Researcher: The target is a CHAD domain-containing protein from Vibrio: MASLAYQAHCAVVRNSLERTKQYDLLKNDIELVTFANQKIADQFRKVNNSQRKISPASKDDVIHTLRIKCKALRYLLECFSALYPAQQHKENVQQLKLLQDKLGNFNDTSTQIAFFTQLRKDKRYNKPDRQVLKSLIKQIKQAHEQSRQSTLLRLKSFDSFINDASTLEIYR

The starting design is an 81-residue minibinder: SNLIEDYSLPKKKKKKKEAVKILKIMEDILEELEELLKKYQERVKQLKPPNDEANKSIGKKIAIIKALSKRIEELEEMIAQ

This is the structural model for those sequences.
Amino acid sequence: MASLAYQAHCAVVRNSLERTKQYDLLKNDIELVTFANQKIADQFRKVNNSQRKISPASKDDVIHTLRIKCKALRYLLECFSALYPAQQHKENVQQLKLLQDKLGNFNDTSTQIAFFTQLRKDKRYNKPDRQVLKSLIKQIKQAHEQSRQSTLLRLKSFDSFINDASTLEIYR
Amino acid sequence: SNLIEDYSLPKKKKKKKEAVKILKIMEDILEELEELLKKYQERVKQLKPPNDEANKSIGKKIAIIKALSKRIEELEEMIAQ
């Protein structure tokens, strides 16, 4: 029969091993959050780099590139949402969604202009129909320019939001 | 009506091109996350005896991989349309 002193020693060793297992599990959870932080921060950096290139004269492709990067960022934030404080994380997602809505509207009118411009060249349509298309294209171009201005304004708000010192701290 | 039907095809084509670009970003991230899971599972195998807390931590990684995989499947469906 093992002595009480031996049994007490075994209990001390067992408790130390269990604390080591908990430390390893905490380390693994830290590694998951560290991975998520790195991917989210990298995608935020890509969005920031893309938006800093945008001016009132920017071609539609530059703005469409930003839209794609914003969608990828939103998907990452949604996939990792359980790792972060819900209030700040949801606010960050909401701000991104407001920007994506503007980028979506800009993309819609850009696509419409390209489509109807190509249709106007199509010989299947007679001259009166092609004149209606010309008028329609002019109206869509006006809406597209309004959408550009609305997008540029939203970009300024988004830039101010994400560059506030506390906004992205949860991803560090 | 014929103009409306003609517009829907180029809109789908542009959405497919967009989905391809997003898909590549998501697949690269999924691959790295799966590698992290493999490393974690190997470390857990070295812990004796089996550990319920380690299994729960593996479950968190698997749940995130499943969420990311589901988003990838949605993008692939959009491309296939």

Where do they meet?

Modeller: Two binder helices lie across a helical face of the target. Its hydrophobic middle includes L32, F35, Y75, L76 and F80, with charged residues such as D29, K39 and R67 around it. The binder's first helix also reaches target T111 and F115. These structures and binding effects may be plausible, but all are computed, not measured.

Researcher: What does L33Q/R43K do? Binder L33 rests on target F35, while binder R43 hydrogen-bonds to target N28 and pairs with E31.

Modeller: Predicted affinity falls sharply, and the binder has no reliable placement. A polar amide probably suits the hydrophobic patch poorly, though losing the arginine could also matter.

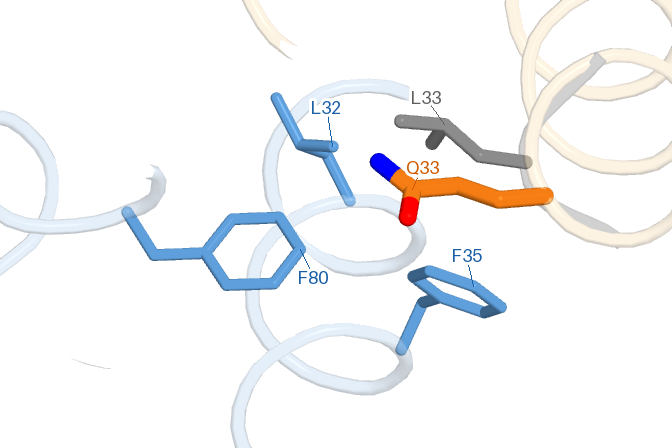
L33Q overlaid on the earlier pose near target L32, F35 and F80, with the old side chain gray, the new orange and target residues blue. In every panel, a dashed line is a polar contact in that particular model; the text counts only contacts that most of the models share.

Researcher: And N2T/E18K? Binder N2 has no lasting contact, while binder E18 forms salt bridges with target R67 and K71 and touches I68.

Modeller: The calculation disfavors it. T2 stays free, and K18 lies against target R67 and K71. Trading charge attraction for repulsion is the likely cost.

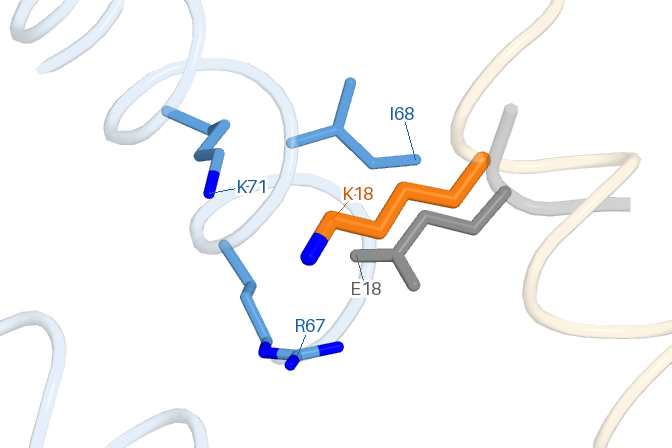
E18K beside target R67, I68 and K71.

Researcher: How about P10F? That proline, in the binder's first helix, touches target F115.

Modeller: Computed binding goes up, so this mutant becomes the parent sequence. F10 spreads over target T111, A114 and F115. The extra surface may help, as may removing proline, which lacks the backbone NH for a helical hydrogen bond.

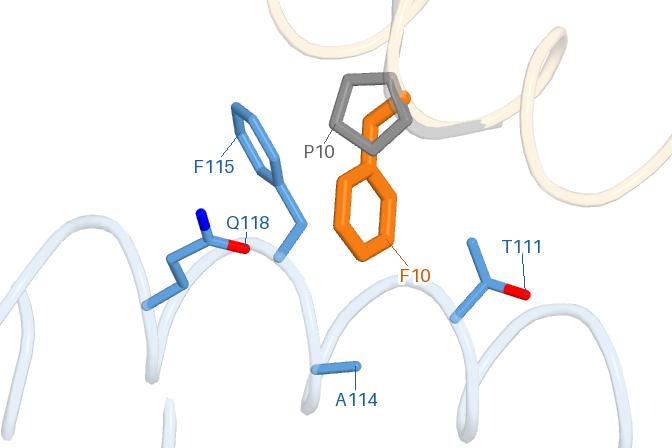
P10F with target T111, A114, F115 and Q118.

Researcher: What about L33K/N51P? Binder L33 meets target F35, and N51, in the binder's loop, grazes target L25.

Modeller: The pair is expected to reduce affinity greatly, and no dependable pose emerges. Burying a charge at 33 is a plausible cause, echoing the glutamine, but proline might also distort the loop.

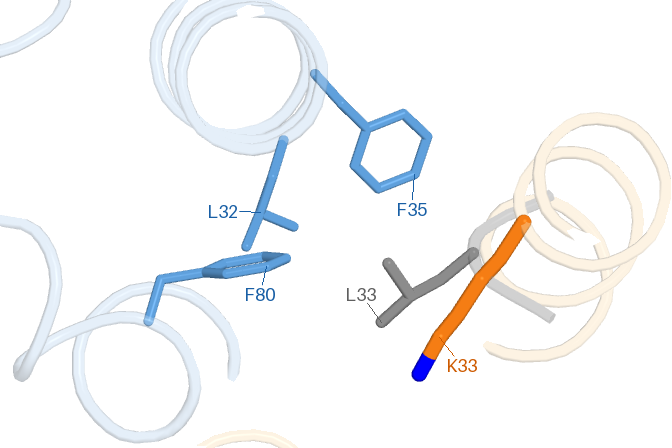
L33K overlaid on the earlier pose near target L32, F35 and F80.

Researcher: Binder K14 hydrogen-bonds to target N107 and T111. What happens with K14S?

Modeller: Predicted affinity hardly moves, and the parent sequence stays. The short serine makes no steady contact. Perhaps the lysine's hydrogen bonds offer little over those both partners can make with water.

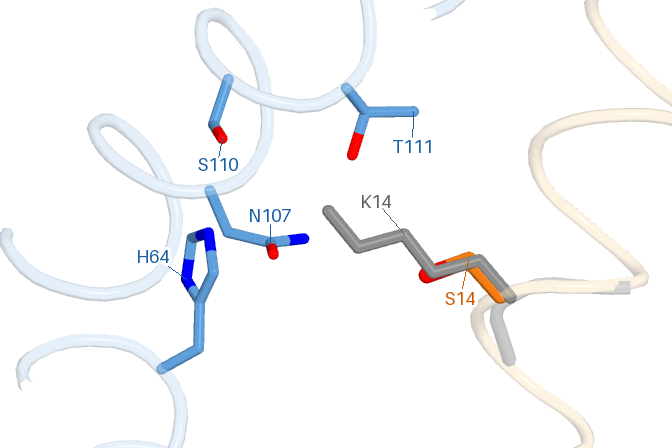
K14S near target H64, N107, S110 and T111.

Researcher: Take Y7I/F10W/I22E/L33M. On the target, Y7 touches Q112 and F115; F10 covers T111, A114 and F115; I22 meets I68, K71 and Y75; and L33 meets F35.

Modeller: Computed binding is about level, so none is kept. I7 reaches target F115 and F116, W10 retains A114 and F115, and M33 touches L32 and F35. Binder E22 only brushes target K71. Gains and losses may cancel, but they cannot be separated here.

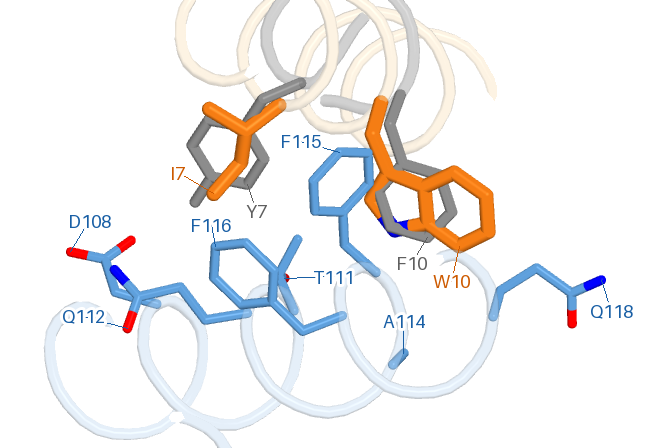
F10W and Y7I around target T111, Q112, A114, F115 and F116.

Researcher: What of K48L? This lysine in the binder's loop makes only glancing contact with target E18.

Modeller: Predicted affinity falls. The leucine finds no regular partner, and the contacts explain little. Losing a weak charge attraction or exposing a greasy side chain could contribute.

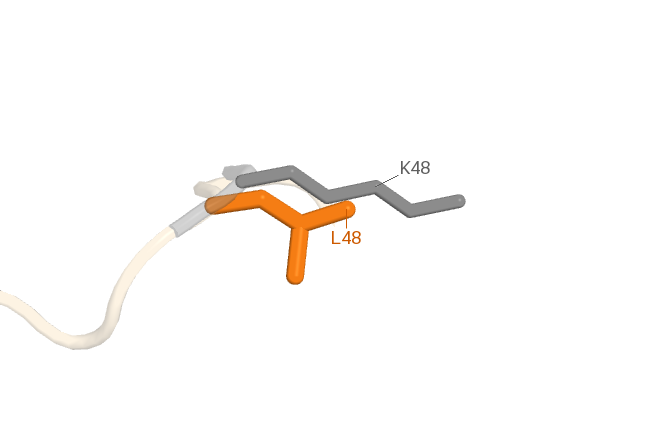
K48L, with no target residue close enough to draw.

Researcher: How does L33F/P49K fare? Binder L33 still sits on target F35, and P49, in the loop, has no stable contact.

Modeller: It is favored by the calculation, and both mutations enter the parent sequence. F33 touches target L32, F35 and F80, while K49 stays clear. Binder I29 also reaches target F80, although binder R43 loses its salt bridge to target E31. The ring probably fills the hydrophobic patch more fully, but the loop mutation may share the credit.

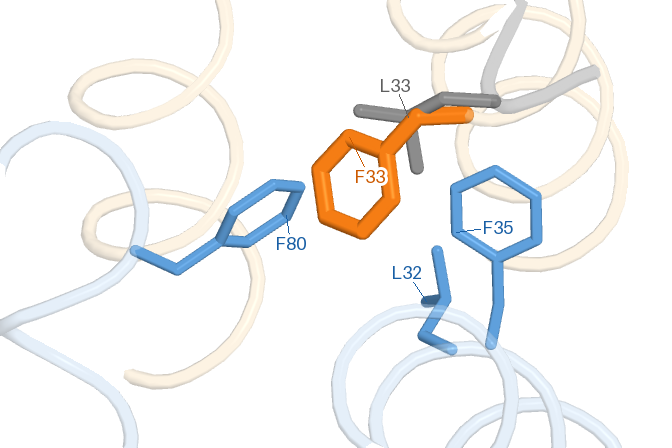
L33F among target L32, F35 and F80.

Researcher: And E18Q/I29M? Binder E18 pairs with target R67 and touches I68. Binder I29 contacts target F35, K39, L76 and F80.

Modeller: Computed binding goes down. M29 keeps the same neighbours, while Q18 offers target R67 a hydrogen bond in place of a salt bridge. Losing the negative charge would fit the E18K result, though methionine's length and flexibility may also cost something.

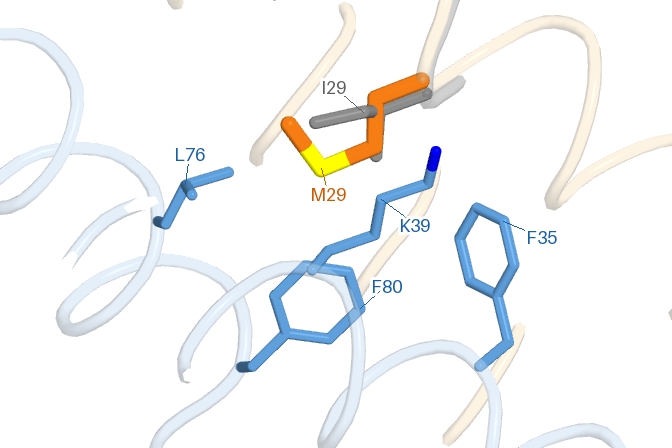
I29M with target F35, K39, L76 and F80.

Researcher: What does F10K/F33I do? Binder F10 covers target T111, A114 and F115, and binder F33 contacts target L32, F35 and F80.

Modeller: The calculation sees little difference, and the parent sequence is retained. K10 touches the same residues, presumably through its hydrocarbon stem. I33 keeps target F35 and F80 but loses L32. Neither position seems to demand an aromatic ring.

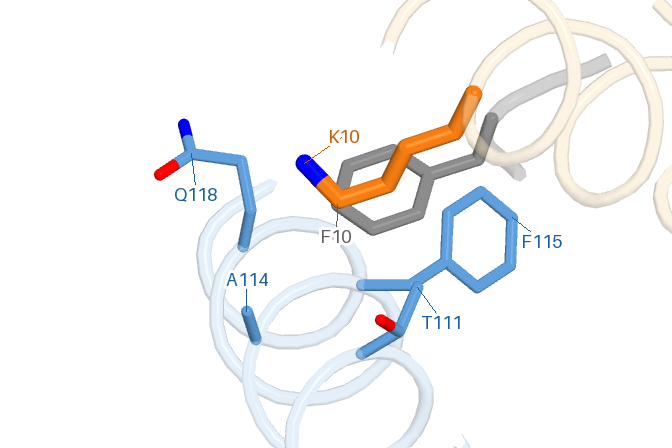
F10K near target T111, A114, F115 and Q118.

Researcher: Consider K15E/I29T/N55K/M78E. Of these binder residues, only I29 has steady contacts, with target F35, K39, L76 and F80.

Modeller: Together they are expected to enhance affinity, and all four are carried forward. T29 keeps target F35, L76 and F80 but no longer touches K39, and binder M26 regains target L76. The other new residues stay off the target. A smaller side chain at 29 may let the helix settle, but this mutant cannot single out a cause.

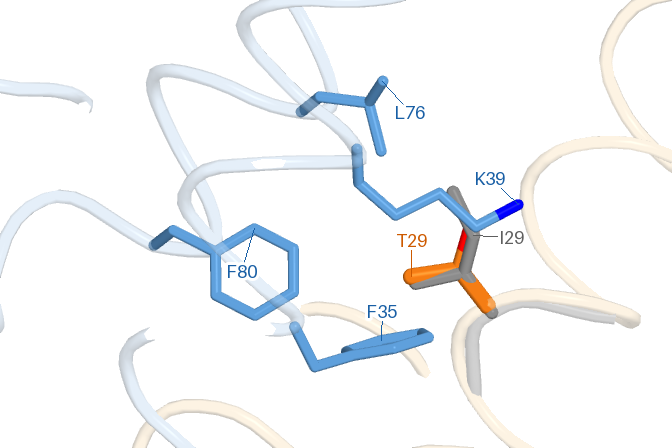
I29T with target F35, K39, L76 and F80.

Researcher: How about F10Q/L75I? Binder F10 lies over target T111, A114 and F115, and binder L75 leans on target Y75.

Modeller: Predicted affinity holds roughly steady, so neither is adopted. Q10 retains only target F115, and I75 still meets target Y75. Since tryptophan, lysine and glutamine all appear tolerated at 10, albeit alongside other mutations, the earlier gain may owe more to removing proline than to adding a ring.

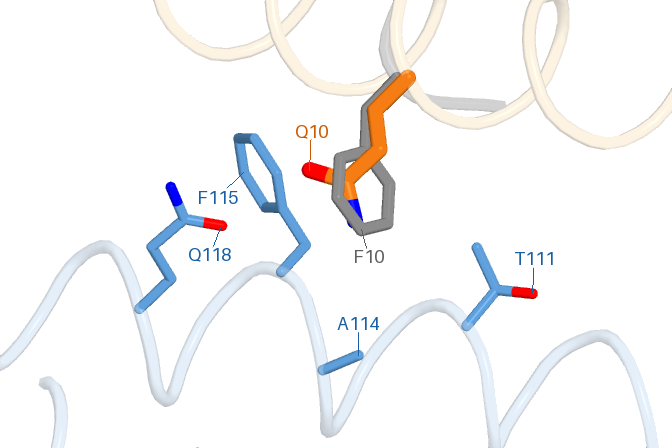
F10Q near target T111, A114, F115 and Q118.

Researcher: What happens with M26R/E32K? Binder M26 touches target Y75 and L76, and binder E32 lies against target F35.

Modeller: The calculation strongly disfavors it, and the binder shifts position. R26 keeps target Y75 but loses L76, while K32 stays by target F35 and forms a salt bridge with E31. Binder I22 comes away from target I68, K71 and Y75. A charge at 26 may disrupt the hydrophobic packing, though the charge reversal at 32 could also drive the shift.

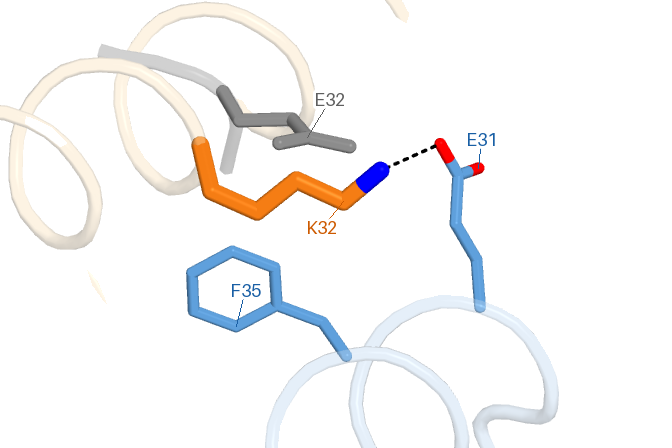
E32K near target E31 and F35, with the old binder overlaid on the new pose.

Researcher: And L75I alone, where the binder's leucine touches target Y75?

Modeller: Computed binding is essentially unchanged, and leucine stays. Isoleucine makes the same contact, and binder K11 gains a salt bridge to target D108 without evident benefit. Either hydrophobic shape seems to serve against the tyrosine.

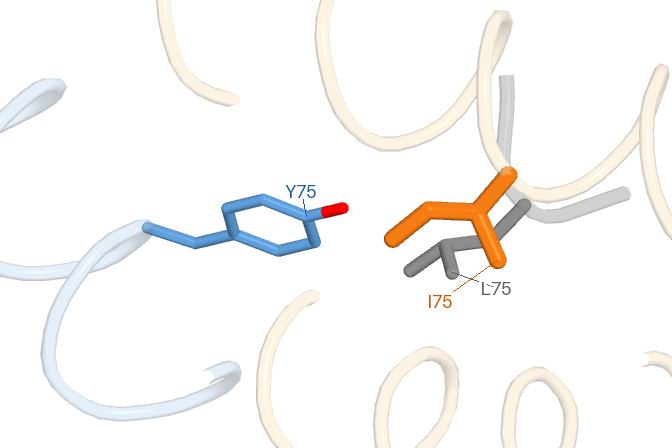
L75I against target Y75.

Researcher: What about T29I? Binder T29 sits against target F35, L76 and F80.

Modeller: Predicted affinity falls steeply, so threonine stays. I29 keeps those neighbours and adds target K39, which also pairs with binder E32, while binder M26 loses target L76. The contacts hardly explain so large a drop, though extra bulk may prevent close seating. This lone reversal shows that threonine matters to the prediction in this background, suggesting it contributed to the four-mutation gain.

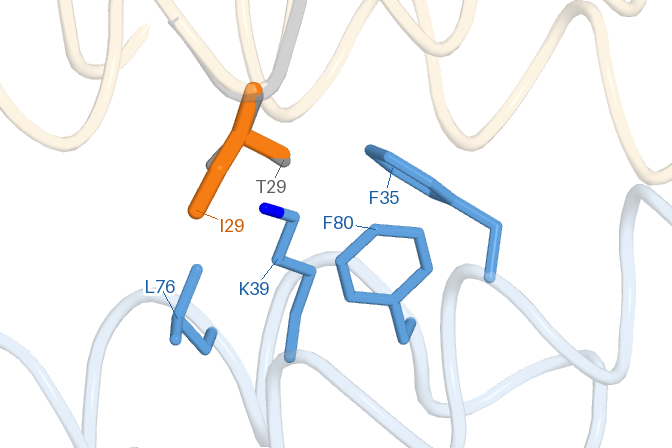
T29I with target F35, K39, L76 and F80.

Researcher: Which design comes out best overall?

Modeller: The one carrying P10F/K15E/I29T/L33F/P49K/N55K/M78E. Its predicted affinity is far above the starting design's, and its interface is modelled with confidence.

Its sequence is: SNLIEDYSLFKKKKEKKEAVKILKIMEDTLEEFEELLKKYQERVKQLKKPNDEAKKSIGKKIAIIKALSKRIEELEEEIAQ

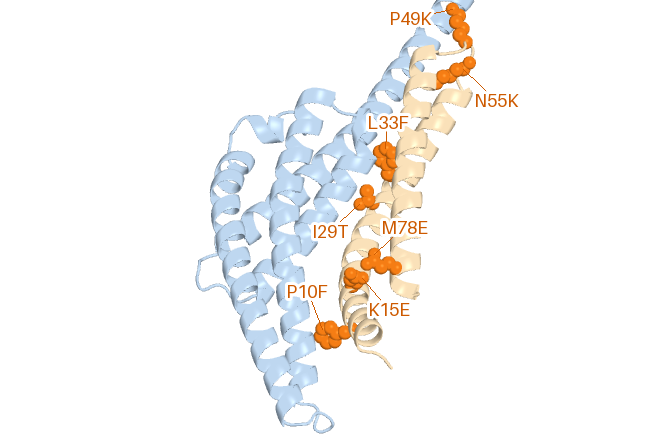
The final complex, with the target pale blue, the binder pale orange and side chains that differ from the start as orange spheres.

Researcher: So what does this target want from a binder?

Modeller: The predictions favor close packing over target L32, F35, Y75, L76 and F80. Binder position 33 suits a hydrophobic residue such as phenylalanine, position 29 prefers threonine to the larger isoleucine, and methionine at 26 covers target Y75 and L76. On the second helix, binder I64, A67 and L68 extend the packing over target C79, F80 and L83, though none is varied here.

At the edges, the predictions favor an acid at binder 18 facing target R67, lysine over leucine at 48, and a helix-compatible residue at 10 beside target F115. Binder 14 accepts serine, and 75 takes leucine or isoleucine.

They argue against proline at 10 and extra bulk at 29. Polar or charged residues at 33, lysine at 18 and the M26R/E32K combination also look worth avoiding, although that evidence comes from paired mutations.